The site on the arginine repressor from Bacillota posed a mixed chemical problem. Its largely helical surface set methionine, phenylalanine, leucine, isoleucines and alanines beside a glutamate, a lysine and several hydroxyl groups. A binder had to cover the nonpolar parts without stripping water from the charges and leaving them unpaired.

The target sequence was: MKAKRHAKILELIESYAIDTQEELQNRLQECGFKVTQATVSRDIKELRLIKTQSPDGRYHYAVNAKEGTVDMSLKFHTIFTESVIKVDCAGHMVVVKCYTGLANAACAALDSIHWNGVVGTLAGDDTIFILMRNSENAEEFVAQLSQLLEK

The starting design, an 82-residue minibinder, was: RSLFEIFYRGYLEALREFVDEQLARRYAVEAGVYMIQRGPDGYDEYLREIRRQAEENFADDPATAERVFRLAERKVEELMRQ

Structure prediction before any mutation:
């Protein structure tokens, strides 16, 4: 419950410019979470969300990029580029080819980050299969992962 | 350069002096995943994680584990100065 609620909060603040706890509570309730304002306030503190100003002068909740999400993305980037040879997809399935013996490590690193549209993963010795909800998600994911390999 | 990157790279460079490139990459990547999962904070915690990894990678040869760890520590210090 708590882990799923926190994941939804992070998704919602990336998808919408939410500037009040009441709006966040309402959107969580629309997603099927029955939460009090006190619970939302506690979640904001635990997730270390900050209010930041958009170019139009409005405020909205965001993750503190300096301390959390950016740092994890950089760590993931390092491990992924050291483990992975190439990425491709067919339909809903993303295929990650890795150096021999590194698929489990690469998959563990992938699992440390939330990725939209991922249904599940399976790692062998040199290959990861990632099932996506649809082919558009698969193509977008391949583009994201391929961009990491070039840098 | 983050502490994660410095310790990952320092360990990889140290490992290359003791094992072939394939095994060095495997050990270093595994250490990197453990460091992500355990979330060490600061120089001393990262150093303890690298020591743990060296001891596990070379469990049957504690002398080599110590040598690998000490070289990794030196590589980290060199990278910190850049």
């Amino acid at each position: 419950m708590k882990a799923k609620r926190h994941a939804k909060i992070l998704e919602l603040i990336e998808s919408y410019a939410i500037d009040t706890q009441e709006e966040l509570q309402n959107r969580l309730q629309e997603c099927g979470f029955k939460v009090t304002q006190a619970t939302v306030s506690r979640d904001i503190k635990e997730l270390r969300l900050i209010k930041t100003q958009s170019p139009d002068g409005r405020y909205h909740y965001a993750v503190n990029a300096k301390e959390g999400t950016v740092d994890m993305s950089l760590k993931f980037h390092t491990i992924f580029t050291e483990s992975v040879i190439k990425v491709d997809c067919a339909g809903h399935m993303v295929v990650v080819k890795c150096y021999t013996g590194l698929a489990n490590a690469a998959c563990a690193a992938l699992d440390s980050i939330h990725w939209n549209g991922v249904v599940g993963t399976l790692a062998g010795d040199d290959t990861i299969f990632i099932l996506m909800r649809n082919s558009e998600n698969a193509e977008e994911f391949v583009a994201q992962l391929s961009q990491l390999l070039e840098k | 350069r983050s502490l994660f990157e410095i310790f990952y790279r320092g360990y990889l460079e140290a490992l290359r002096e003791f094992v072939d490139e394939q095994l060095a990459r495997r050990y270093a990547v595994e250490a990197g995943v453990y460091m992500i999962q355990r979330g060490p904070d600061g120089y001393d915690e990262y150093l303890r994680e690298i020591r743990r990894q060296a001891e596990e990678n070379f469990a049957d040869d504690p002398a080599t584990a110590e040598r690998v760890f000490r070289l990794a520590e030196r590589k980290v210090e060199e990278l910190m100065r850049q």

All structures and binding changes described here were computed from models of the interface, and none was measured. At the start, the binder's first helix lay against target Lys75, Thr78, Ile79 and Glu82, while its second also reached target Met72, Leu102 and Ala105. Each trial was built on, and compared with, the best design so far, called the template.

## Trial 1: Positions 26 and 36

Arg26Lys + Ile36Arg made predicted binding much weaker. In the binder's second helix, Arg26 had rested on target Leu102, and Ile36 on target Met72 and Lys75. The variant could not be placed reliably. Putting a positive charge beside a methionine and a lysine seemed the harsher change, but the two mutations were not tested separately.

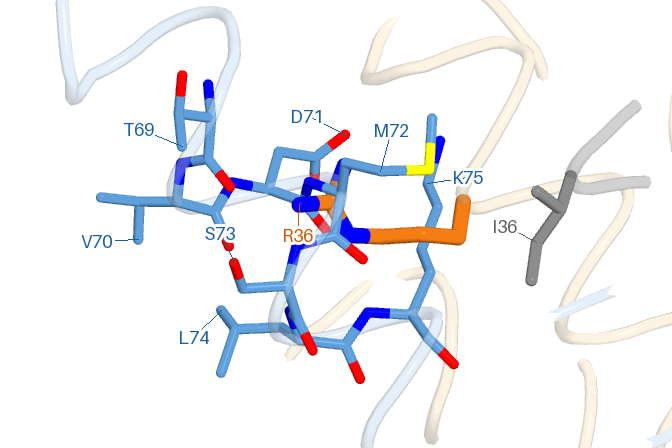
Ile36Arg, overlaid on the earlier pose near target Met72 and Lys75, with the old side chain gray, the new one orange and target residues blue. The close-ups each come from a single predicted structure, whose polar contacts are dashed; the description keeps to bonds found in a majority of the models.

## Trial 2: Positions 8 and 41

With Tyr8Phe + Asp41Asn, predicted binding was stronger, and the variant became the template. In the first helix, binder Phe8 kept the tyrosine's packing against target Thr78, Ile79 and Glu82 but gave up its hydrogen bond to Glu82. Binder Arg9 now packed against that glutamate. Loop residue 41 made no lasting target contact in either form. The hydroxyl appeared dispensable, although neither mutation could be credited alone.

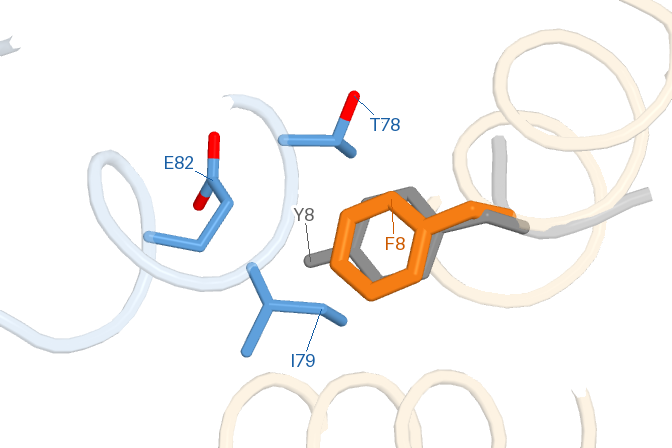
Tyr8Phe beside target Thr78, Ile79 and Glu82.

## Trial 3: Positions 12 and 25

Leu12Ser + Arg25Phe left predicted binding far weaker. Binder Leu12, in the first helix, had only grazed target Glu82, whereas Arg25, in the second, had formed a salt bridge with it and leaned on target Tyr99 and Leu102. No dependable pose emerged. Losing the charge pair was a plausible cause, though the serine may have contributed.

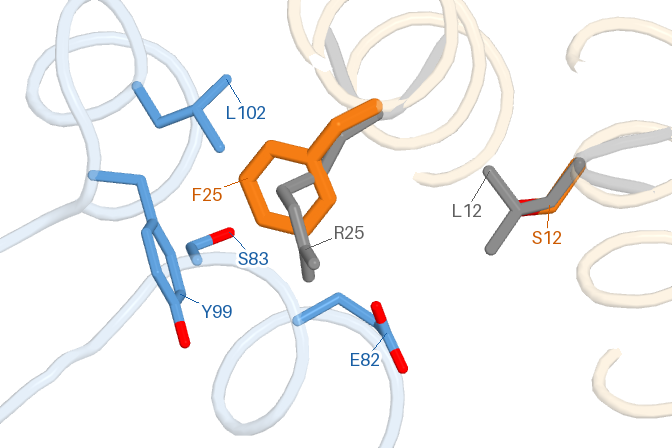
Leu12Ser + Arg25Phe, overlaid on the earlier pose near target Glu82, Ser83, Tyr99 and Leu102.

## Trial 4: Positions 22 and 32

Predicted binding was weaker after Gln22Arg + Gly32Ala. Both second-helix positions went from marginal contact to packing, Arg22 against target Thr100 and Ala32 against target Ile79. Binder Ile36 also reached Ile79, but binder Phe8 lost it, and Arg9 stopped packing on target Glu82. The added bulk may have displaced more useful contacts.

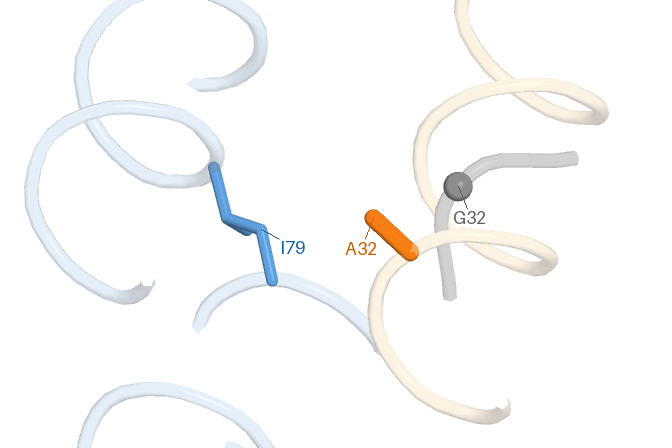
Gly32Ala beside target Ile79.

## Trial 5: Position 25

Arg25Val alone gave weaker predicted binding, and the model could not settle on a pose. A short, neutral valine cannot replace the arginine's salt bridge to target Glu82 and has less reach toward target Tyr99 and Leu102. Binder position 25 probably needed the charge, the length or both.

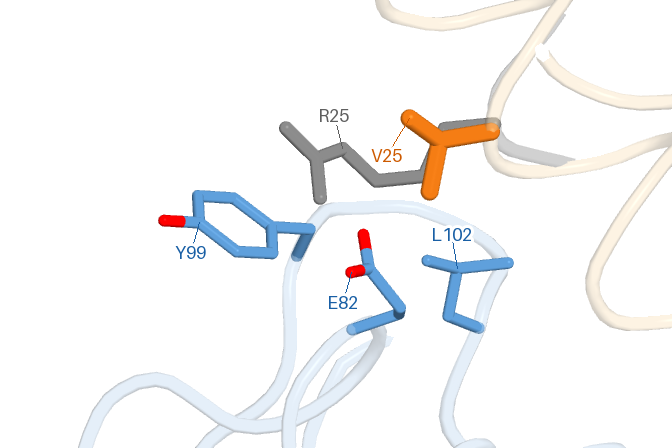
Arg25Val with target Glu82, Tyr99 and Leu102.

## Trial 6: Position 37

Gln37Tyr made predicted binding stronger and was carried into the template. The glutamine, in the binder's second helix, had no consistent partner on the target. Tyrosine lay against target Ala108 and Ser112 and hydrogen-bonded to the Ala108 backbone. Those small residues presumably left room for a ring to extend the interface.

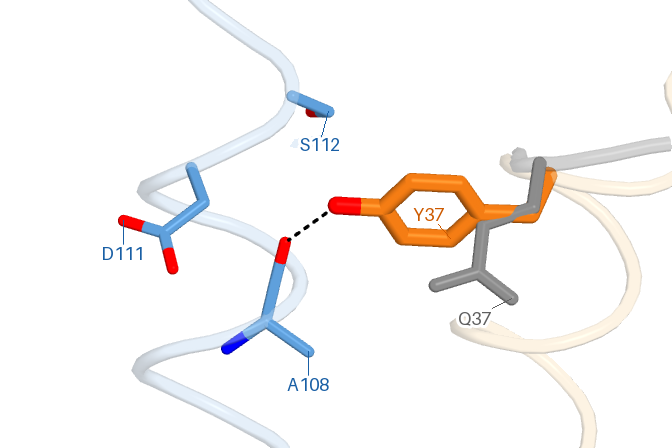
Gln37Tyr near target Ala108, Asp111 and Ser112.

## Trial 7: Positions 8 and 10

Phe8Leu + Gly10Ala was predicted to bind more weakly. Binder Phe8 had spanned target Thr78, Ile79 and Glu82, but leucine held only Thr78, and the binder shifted. Position 10, also in the first helix, stayed clear of steady contact. Leucine may have lacked the ring's breadth, though an indirect effect of the alanine remained possible.

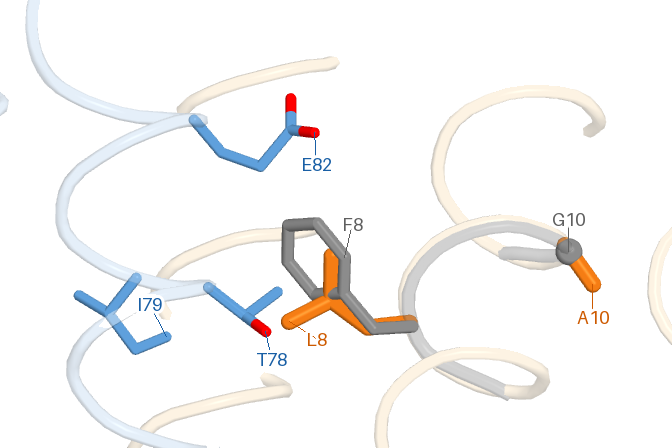
Phe8Leu + Gly10Ala near target Thr78, Ile79 and Glu82, with the old binder overlaid on the new pose.

## Trial 8: Positions 8 and 26

For Phe8Met + Arg26Met, predicted binding came out weaker. Binder Met8 retained target Thr78, Ile79 and Glu82, and Met26 retained target Leu102, so the contacts did not explain the result. The loss of a rigid ring or of a charge might have mattered.

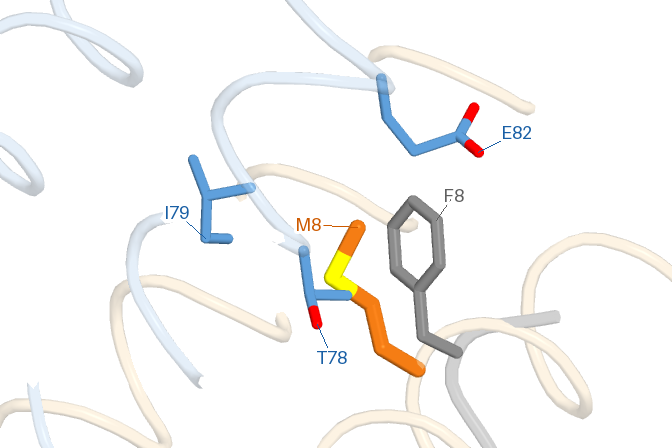
Phe8Met beside target Thr78, Ile79 and Glu82.

## Trial 9: Position 29

Val29Met led to weaker predicted binding. From the second helix, valine had touched target Glu82 and Leu102, while methionine reached Ile79, Ser83, Leu102 and Ala105. Binder Val33 and Ile36 picked up target Ala108 and Ala109, respectively. However, binder Arg25 lost its salt bridge to Glu82, Arg26 left Leu102, and Ile36 left target Met72. The longer side chain apparently unseated its neighbours.

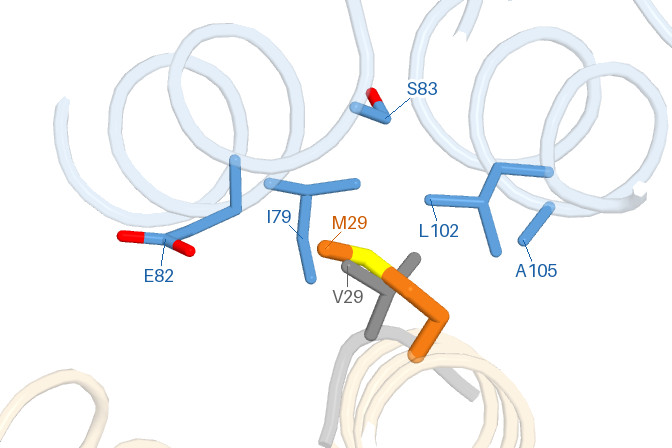
Val29Met among target Ile79, Glu82, Ser83, Leu102 and Ala105.

## Trial 10: Position 36

Predicted binding became much weaker with Ile36Phe. The ring kept target Met72 and Lys75 and added Ile79 and Ser112. Target Ile79 also gained binder Val33 but lost binder Phe8. These contacts hardly accounted for so large a drop; perhaps a stiff ring fitted this space poorly.

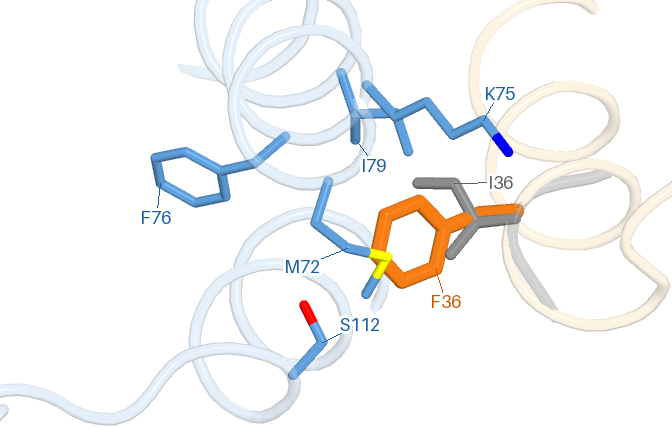
Ile36Phe near target Met72, Lys75, Phe76, Ile79 and Ser112, with the old binder overlaid on the new pose.

## Trial 11: Positions 4 and 5

Phe4Gly + Glu5His produced far weaker predicted binding, with no trustworthy pose. In the first helix, binder Phe4 had covered target Lys75, Thr78 and Ile79, while Glu5 merely brushed Thr78. Glycine removed that nonpolar cover and may have loosened the helix, though the histidine's share was unknown.

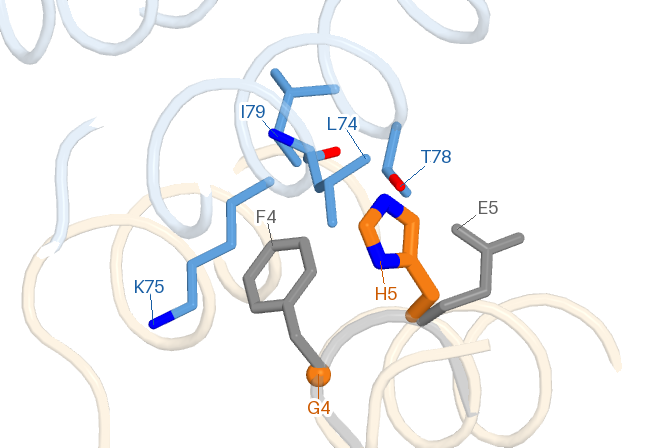
Phe4Gly + Glu5His, overlaid on the earlier pose near target Lys75, Thr78 and Ile79.

## Trial 12: Positions 9 and 26

After Arg9Lys + Arg26Phe, predicted binding was much weaker. Binder Arg9 had formed a salt bridge with target Glu82, but lysine found no stable partner despite its equal charge. Binder Phe26 kept target Leu102 and added Gly101. Arginine's reach and forked hydrogen-bonding group may have been needed at position 9, although the phenylalanine could also have carried a cost.

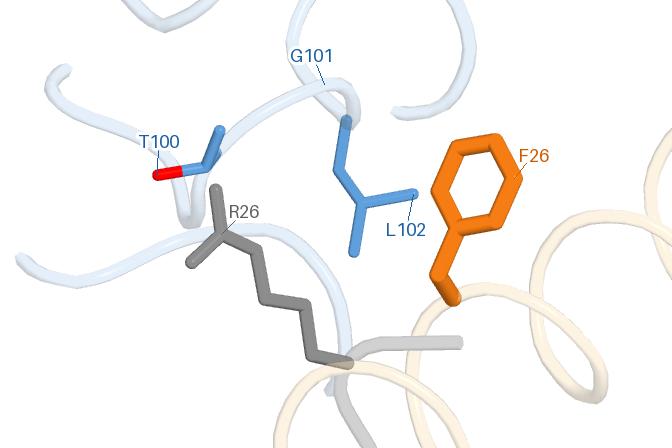
Arg26Phe near target Thr100, Gly101 and Leu102, with the old binder overlaid on the new pose.

## Trial 13: Positions 36 and 37

Ile36Met + Tyr37Gln gave stronger predicted binding and became the template. Binder Met36 kept target Met72 and Lys75 and extended to Phe76, Ile79, Ala109 and Ile113. Binder Gln37 lost the tyrosine's hydrogen bond and only skimmed target Ala108 and Ser112. Elsewhere, binder Leu12 settled against target Glu82, and Val33 replaced Phe8 on target Ile79.

Because position 37 had reverted, this design differed from the Trial 2 template only by Ile36Met, which isolated the methionine's benefit. Its flexible, unbranched, nonpolar chain probably entered a recess that suited neither charged arginine nor rigid phenylalanine.

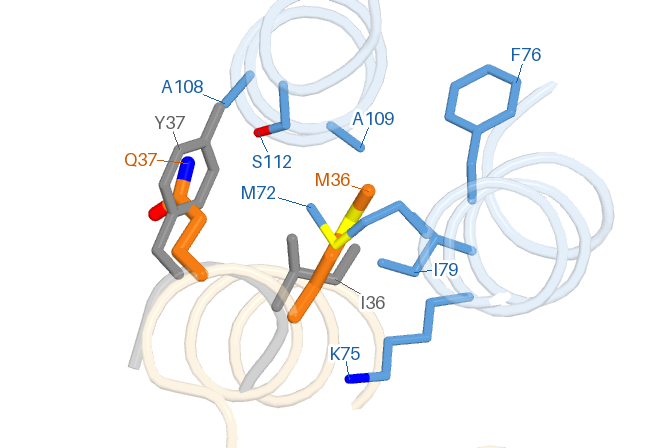
Ile36Met + Tyr37Gln among target Met72, Lys75, Phe76, Ile79, Ala108, Ala109 and Ser112.

## Trial 14: Positions 12 and 29

Leu12Lys + Val29Ser made predicted binding far weaker. Binder Lys12 formed a salt bridge with target Glu82, where leucine had packed, but binder Arg9 lost both its bridge and its packing there. Ser29 only lightly touched the valine's partners, target Glu82 and Leu102, and the pose moved. The new charge pair seemed merely to replace an old one while nonpolar packing was lost.

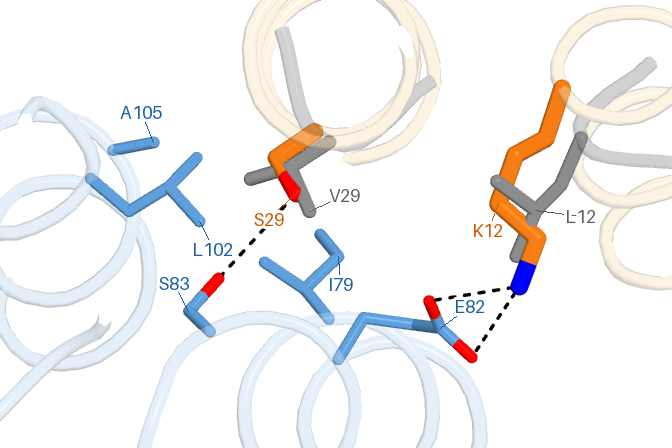
Leu12Lys + Val29Ser near target Ile79, Glu82, Ser83, Leu102 and Ala105.

## Trial 15: Positions 4 and 5

With Phe4Trp + Glu5Asn, predicted binding was much weaker. Binder Trp4 still covered target Lys75, Thr78 and Ile79, and position 5 remained peripheral. Binder Val29 gained Ile79, but target Glu82 lost packing from binder Arg9 and Leu12, along with its backbone hydrogen bond to Arg25. The larger ring may have disturbed that network from a distance, though it was not tested alone.

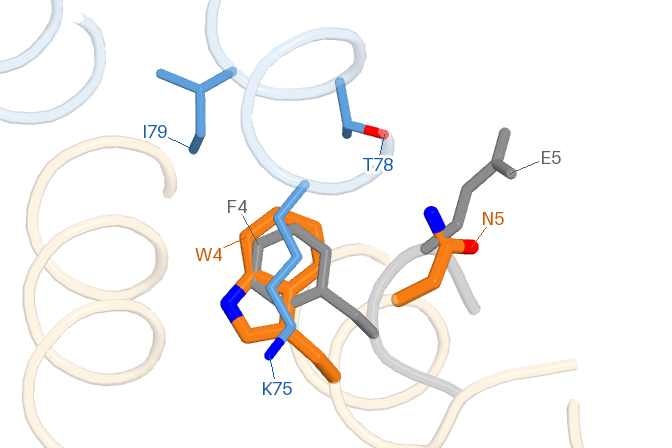
Phe4Trp + Glu5Asn beside target Lys75, Thr78 and Ile79.

## Trial 16: Positions 12 and 25

Leu12Ile + Arg25Asp resulted in far weaker predicted binding. Binder Asp25 lost the arginine's bonds to target Glu82 and its packing on Tyr99, and just grazed target Leu102. Binder positions 9, 12 and 29 all stopped packing on Glu82. Replacing that glutamate's positive partner with a like charge probably contributed.

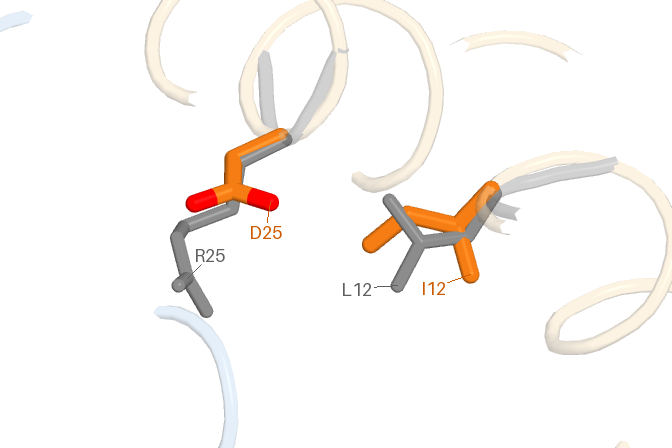
Leu12Ile + Arg25Asp, with the old binder overlaid on the new pose and no target residue close enough to draw.

## What the predictions favored

The best design came from Trial 13. It carried Tyr8Phe + Ile36Met + Asp41Asn, and its predicted binding was far stronger than that of the start.

Its sequence was: RSLFEIFFRGYLEALREFVDEQLARRYAVEAGVYMMQRGPNGYDEYLREIRRQAEENFADDPATAERVFRLAERKVEELMRQ

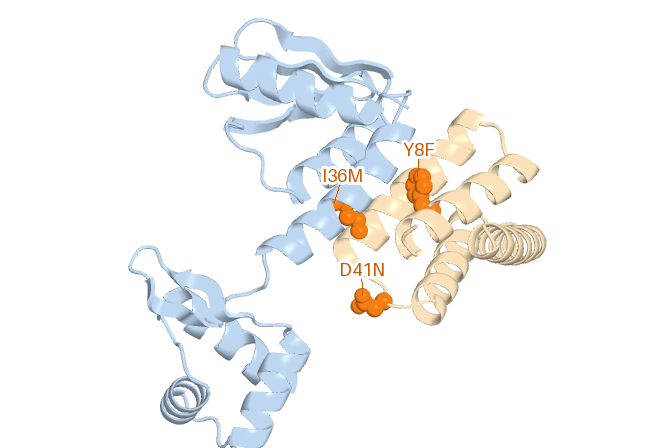
The final complex, with the target pale blue, the binder pale orange and side chains that differ from the start as orange spheres.

The predictions favored surrounding target Glu82 with arginines at binder positions 9 and 25, supported by Leu12 and a compact, nonpolar Val29. On the first helix they favored phenylalanines at 4 and 8, over the target stretch from Lys75 to Glu82. On the second, Arg26 covered target Leu102, Val33 met target Ile79 and Ala105, and flexible Met36 reached the nonpolar patch around target Phe76 and Ile113.

They argued against shortening Arg25, lengthening Val29 or placing a rigid ring at 36. Paired mutations also cautioned against resizing Phe4, removing the ring at 8, using lysine at 9 or putting a charge at 36. Extra contacts were generally a poor trade in these models when they cost the binder part of its hold on target Glu82.